The target was a DUF4376 domain-containing protein from Rhizobium, with this sequence: MINGYYYSPSTGGFYHSRVNSDIPTDVVAITDTEHDALLSAQNGGAQITAGDSGLPQARVPTVDLAKLKASLTLAIDNAAEKERLKYITMGAGQAMTYQQKADEALRFIAAATPLASDYPLLSAEVGITAADIAGVAAVVNIAHKQWLVIGAKIEAVRLGAKVNITAAVDAHAAMVAFEDINWP

The starting design was a 94-residue minibinder: STEEDKLFELMNMPPETVINEILKIIKEKGDKKAEKKVMRALRDGNADEIIKEIKGFMSKDEVELYRKRLKSIPPLALQNTKYSVLPDYIEVFL

The predicted pose of the binder on its target:
Amino acid sequence: MINGYYYSPSTGGFYHSRVNSDIPTDVVAITDTEHDALLSAQNGGAQITAGDSGLPQARVPTVDLAKLKASLTLAIDNAAEKERLKYITMGAGQAMTYQQKADEALRFIAAATPLASDYPLLSAEVGITAADIAGVAAVVNIAHKQWLVIGAKIEAVRLGAKVNITAAVDAHAAMVAFEDINWP
Amino acid sequence: STEEDKLFELMNMPPETVINEILKIIKEKGDKKAEKKVMRALRDGNADEIIKEIKGFMSKDEVELYRKRLKSIPPLALQNTKYSVLPDYIEVFL
Repeated sequence: MINGYYYSPSTGGFYHSRVNSDIPTDVVAITDTEHDALLSAQNGGAQITAGDSGLPQARVPTVDLAKLKASLTLAIDNAAEKERLKYITMGAGQAMTYQQKADEALRFIAAATPLASDYPLLSAEVGITAADIAGVAAVVNIAHKQWLVIGAKIEAVRLGAKVNITAAVDAHAAMVAFEDINWP
Repeated sequence: STEEDKLFELMNMPPETVINEILKIIKEKGDKKAEKKVMRALRDGNADEIIKEIKGFMSKDEVELYRKRLKSIPPLALQNTKYSVLPDYIEVFL
């Protein structure tokens, strides 16, 4: 092995024949000047990648800011759903059933002489959630009120985070805005 | 010596590869809190905070090797490593 510096495309690392005893088999020789230039570029924020011939080249990372914002926005929506799942069941069908049940409970409590046949979702839970339909309506209404408070907080965080991501002028600002999200 | 060999390898290893090795060790322990702290330290280019976190995951001798390497990485180069770990970064903050 000729004395000097080497670059390995497979590891992305630099090696020296006088320092390293275990050098990858795919290395290509580089000059001292090339090694110094690549390290200097790397210290300036460039990434070292293998070119077509396996020779190392320095490339300043380019961030597609619009693509980054789209990825972070999708992640924010997923995070909000994860927070909602702490309080409600998963799935669109479950969400619709929950909303219908909350509506039934509100109407039941407001009615002067409620008829159980008018409240099929509440009636289905008698003997499960509570001993009678009034008890079921009370349990559902309390849970709904608690959800309104926390669901509104989650939605405000989600929308506010998206505004902050949209307003970011560069990738660093976008990532700071993403990291600073505080879910309730 | 073996320690000289390891130090040279770290000093010439891409910053993103160094960071990936650190995150792999922390991820194997399942410590999401430590992962978040490292990711925030990358955002800020703060090598000292990364060094602080790895003390709980490595031997004293290993920490010293990584400390020397991490202190040699300029803050901007350290910040740029986050783009090579973006999927893990997003996952940690979900």

The site had two main patches. In one, the binder's first two helices lay against target residues including F14, V19 and Q42. In the other, its last helix, helix 6, covered a largely hydrophobic surface formed by target L68, L72, A75, M175 and F178, beside the acidic E179 and D180. The binder also touched target N43 through G45, where a helix ran into a loop.

Nothing was measured in a lab: the structures and the effect of every edit were computed. Each step began from the best design so far, which we'll call the parent sequence.

The first step paired L76->N with Y83->L, and the predicted effect on affinity was strongly detrimental. In helix 6, L76 had only grazed target G44, while Y83 had rested against target V63, A171 and M175. The variant could not be placed reliably on the target. Losing the broad aromatic ring was a plausible cause, but neither edit was tested alone.

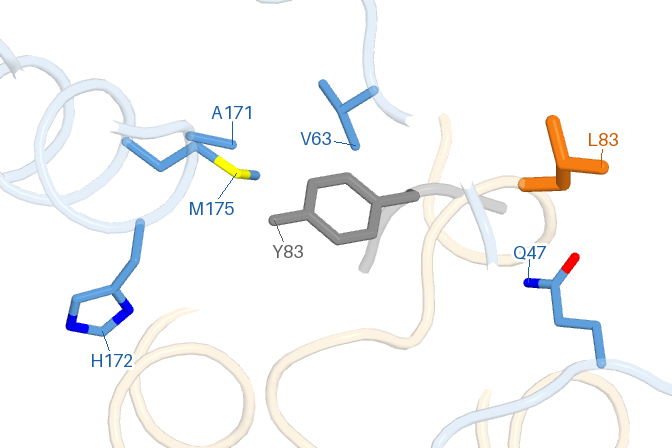
Y83->L, laid onto the parent's pose near target V63, A171 and M175, with the old side chain gray, the new one orange and target residues blue. Here and below, any dashes link polar atoms that lie close in one sampled model; the text counts only contacts that most of the models share.

Next, P15->Y modified the binder, and its predicted affinity fell sharply. The proline, in helix 2, had sat against target Q42, and with tyrosine no dependable binding arrangement emerged. A compact, rigid residue may have suited this spot by both fitting the surface and shaping the start of the helix.

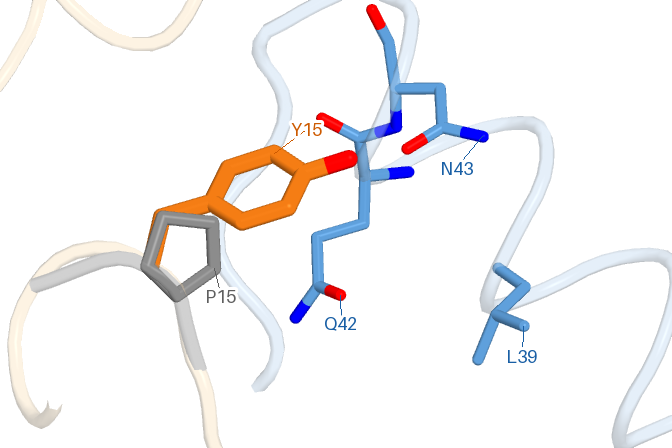
P15->Y, laid onto the parent's pose beside target L39, Q42 and N43.

The N12->S variant was predicted to engage the target about as strongly as the parent sequence did. In helix 1, asparagine had contacted target F14 and hydrogen-bonded to H35. Serine instead bonded to the target's F14 backbone and N20, and touched Y15. Binder F8 lost several contacts, while binder L76 settled against target G44. Gains and losses apparently cancelled, and asparagine stayed.

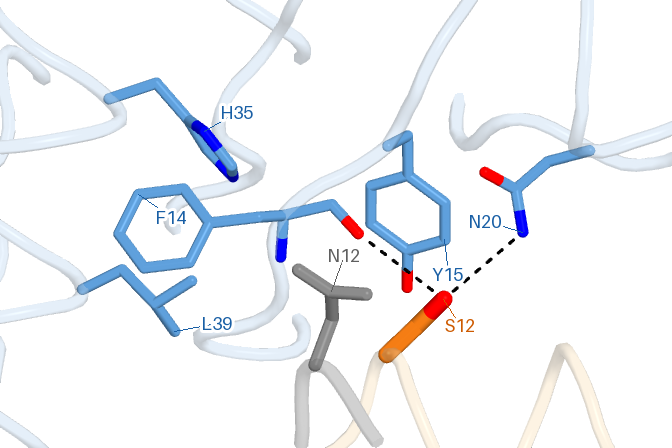
N12->S among target F14, Y15, N20 and H35.

For L86->A, the expected effect on affinity was strongly beneficial. This helix 6 leucine had leaned on target L68, whereas alanine made no lasting contact. The binder shifted, bringing its R43 against target M175, its P74 against target G44, and its D44 into a hydrogen bond with target H172, while some other contacts lapsed. The benefit may have come from that repositioning. This variant became the parent sequence.

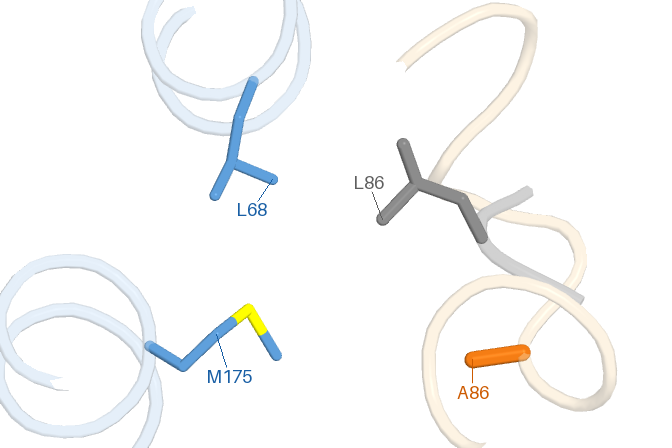
L86->A beside target L68 and M175.

With Y89->F, modelled affinity dropped steeply. The tyrosine, also in helix 6, had lain against target L72 and M175. Phenylalanine held no stable contact, and the binder moved, losing its new contacts with target H172 and G44. Only a hydroxyl had been removed, and it had shown no hydrogen bond to the target in this parent, so the contacts did not fully explain the result.

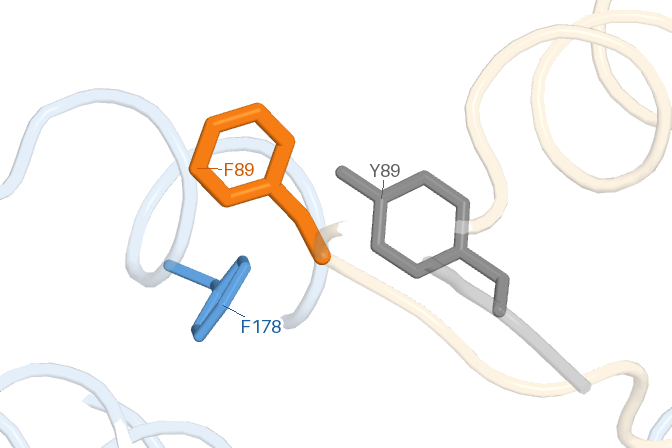
Y89->F near target F178, with the parent binder laid onto the variant's pose.

The K82->H variant was computed to engage the target far less strongly than the parent sequence did. Lysine, in helix 6, had touched target M175 and formed a salt bridge with E179. Histidine kept the first contact and replaced the salt bridge with a hydrogen bond. The binder also shifted, breaking its N12 backbone bond to target F14 and its D44 bond to target H172. That wider rearrangement may have been the real cost.

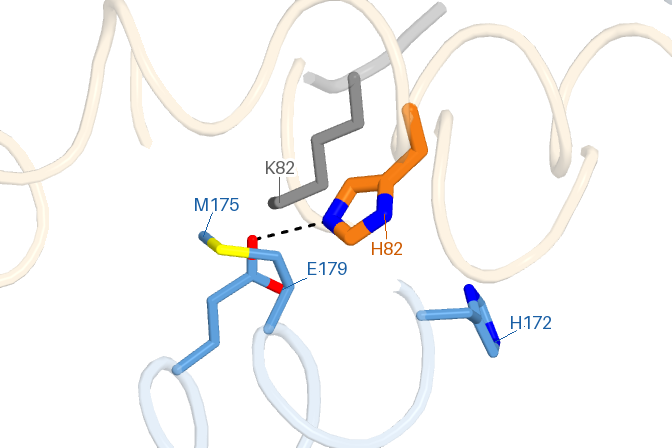
K82->H with target H172, M175 and E179.

The next step combined P74->A with A86->L, and the predicted effect was beneficial. The loop proline had rested on target N43 and G44. Alanine still touched G44 and made a backbone-to-backbone hydrogen bond with N43, plausibly because it has the amide hydrogen that proline lacks. The restored leucine met target L68 again, and binder R43 lost several contacts as the pose changed.

Both edits were carried forward. The new parent sequence differed from the start only by P74->A, so its advantage over the start belonged to that edit.

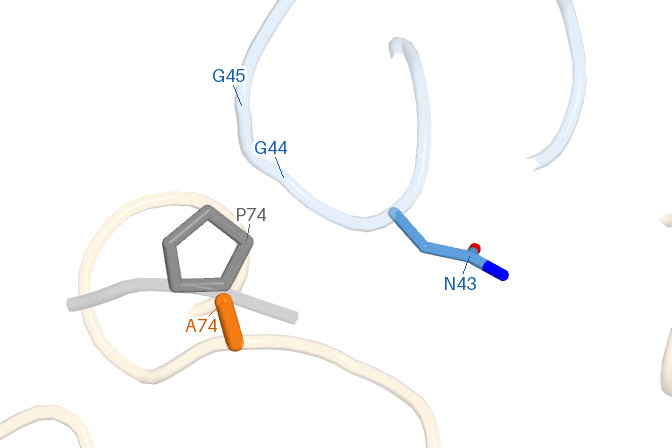
P74->A alongside target N43, G44 and G45.

When N12->R modified the binder, its expected affinity fell a long way. Asparagine had nestled against target F14, with a backbone hydrogen bond to that residue and another bond to target H35. Arginine found no steady partner, the pose moved, and binder P14 left target G12. Since serine had been tolerated earlier, this position seemed to need a small polar side chain.

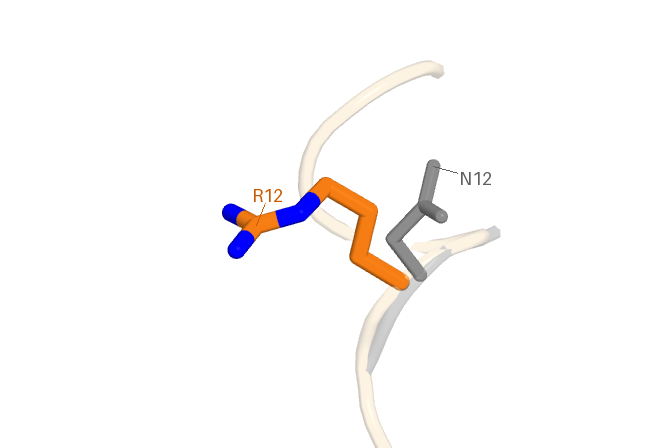
N12->R, with the parent binder laid onto the variant's pose and no target residue near enough to draw.

The A77->E variant was predicted to bind much more weakly than the parent sequence. This helix 6 alanine had only skimmed target Q42 through G45, and the glutamate variant had no trustworthy pose to inspect. A longer, charged side chain may have been hard to accommodate so near the target's backbone.

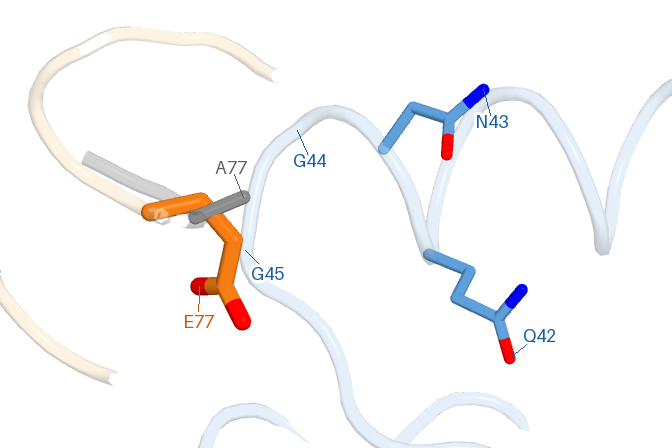
A77->E facing target Q42, N43, G44 and G45.

K82->H was then tried on the current parent sequence, and its computed effect on affinity was beneficial. Here lysine had touched target M175 without a salt bridge. Histidine preserved that contact and added a hydrogen bond to target E179. In helix 3, binder R40 gained a bond to the target's E179 backbone and a salt bridge with D180, and binder R43 returned to target M175.

The edit was kept. Its earlier failure had come with different residues at binder positions 74 and 86, and perhaps histidine helped now because there was no lysine salt bridge to give up.

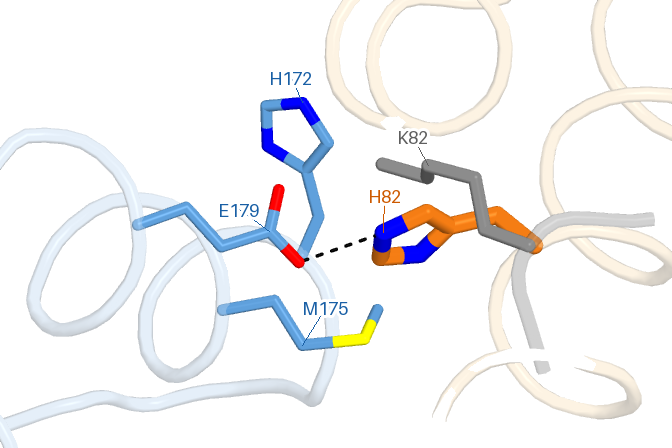
K82->H near target H172, M175 and E179.

Through F8->I the binder changed in helix 1, and its predicted affinity fell. Phenylalanine had spanned target Y5, H16, V19 and N20, but isoleucine reached only V19. Binder D5 and E9 also came against that valine, apparently without making up for the ring's broad coverage.

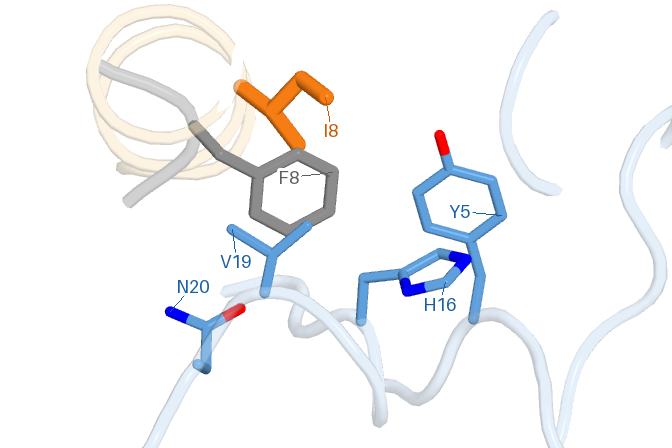
F8->I among target Y5, H16, V19 and N20.

The variant carrying P15->S and A77->Y was modelled as engaging the target far less strongly than the parent sequence did. Serine gave up proline's contact with target Q42, while tyrosine pressed on target Q42 and G45, which alanine had merely brushed. The blame could not be divided, although both positions had already responded badly to other single edits.

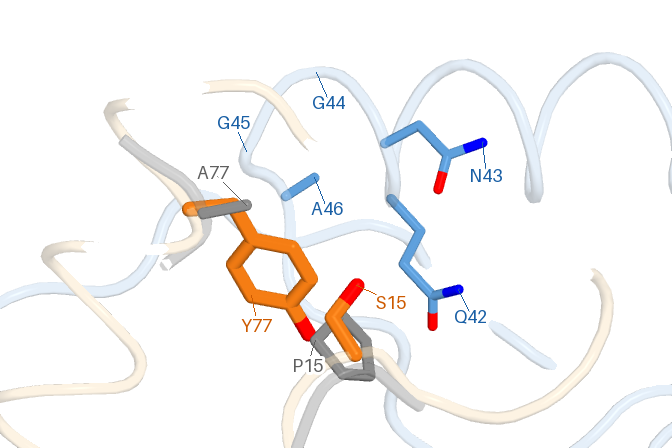
A77->Y and P15->S around target Q42 through A46.

For T17->S, essentially no effect on affinity was expected. In helix 2, threonine and serine alike made only glancing contact with target T11, so the missing methyl group probably had little to do there. The parent sequence was retained.

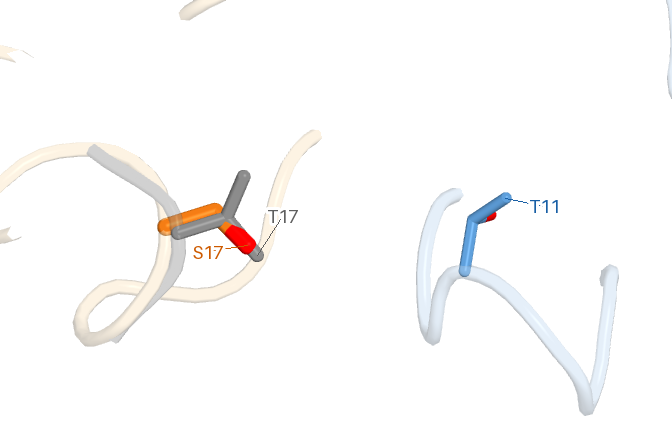
T17->S beside target T11.

S72->I and I90->Y modified the binder together, and its computed affinity fell sharply. In helix 5, isoleucine settled against target N43, which serine had hardly reached. In helix 6, I90 had fitted against target A75 and F178, whereas tyrosine lay on target S71 and L72. Binder A74 lost its backbone bond to target N43, and binder R40 lost its bonds to the acidic patch. Either larger side chain could have caused the disturbance.

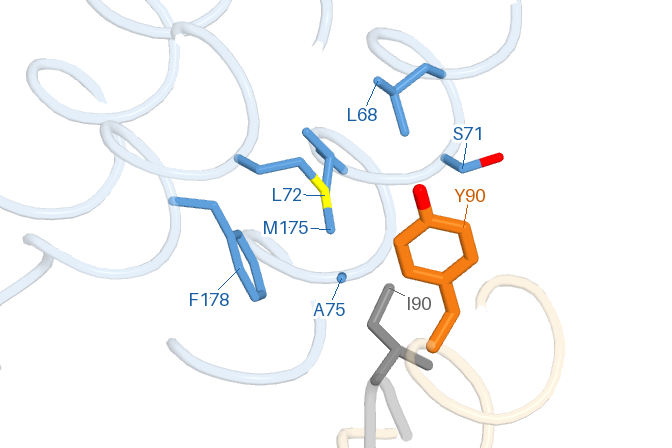
I90->Y amid target S71, L72, A75 and F178.

The D5->K variant was predicted to hold the target about as well as the parent sequence did. In this parent, the helix 1 aspartate only grazed target V19, and lysine did the same. Charge seemed to matter little at this fringe, and the edit was not kept.

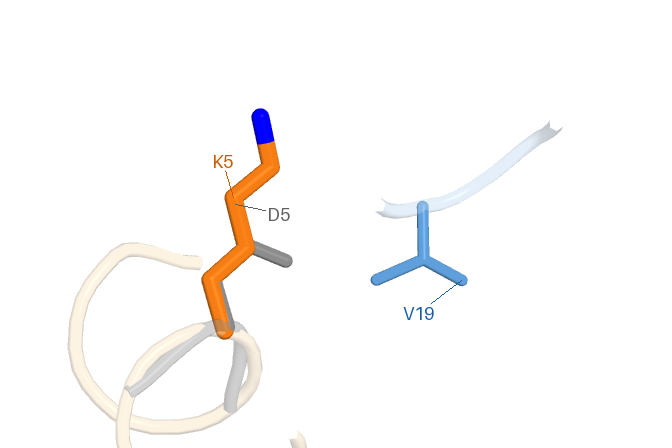
D5->K next to target V19.

For P14->E together with M39->I, the predicted effect on affinity was strongly detrimental. The loop proline had sat on target G12, while glutamate touched target Q42 instead. In helix 3, both methionine and isoleucine scarcely reached target E179, but binder D44 lost its bond to target H172. Loosening the loop was one possible cause, though the paired edits left that unresolved.

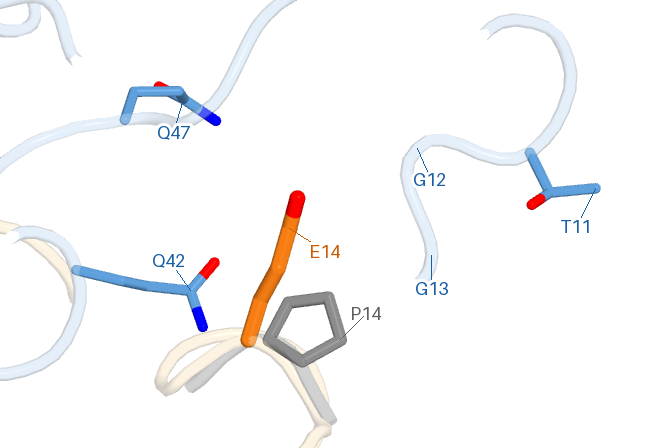
P14->E with target T11, G12, G13, Q42 and Q47.

The best design overall carried P74->A and K82->H, and was predicted to bind far better than the start, with a confidently modelled interface. Its sequence was: STEEDKLFELMNMPPETVINEILKIIKEKGDKKAEKKVMRALRDGNADEIIKEIKGFMSKDEVELYRKRLKSIAPLALQNTHYSVLPDYIEVFL

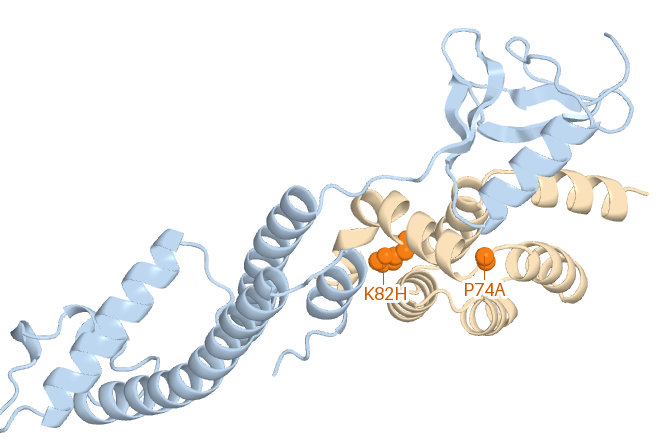
The whole final complex, with the target pale blue, the binder pale orange and the side chains from P74->A and K82->H as orange spheres.

So what did this target want from a binder? At the first patch, the predictions favored an aromatic ring at binder position 8, a small polar residue at 12 against target F14, and proline at 15 and possibly 14. Along target Q42 through G45, they favored alanine at binder position 74, with its backbone free to hydrogen-bond, and alanine at 77.

At the second patch, the favored design covered the hydrophobic surface with binder Y83, L86, I90, F93 and L94, and kept tyrosine at 89. Its R40, R43 and H82 met target E179 and D180, and its D44 bonded to target H172. The choices at 82 and 86 needed judging in context: alanine at 86 helped the starting design, and histidine at 82 helped only in the design with A74 and L86.

The predictions argued against long or bulky side chains at binder positions 12, 15 and 77, isoleucine at 8 and phenylalanine at 89. Positions 5 and 17, at the rim, tolerated the edits tried.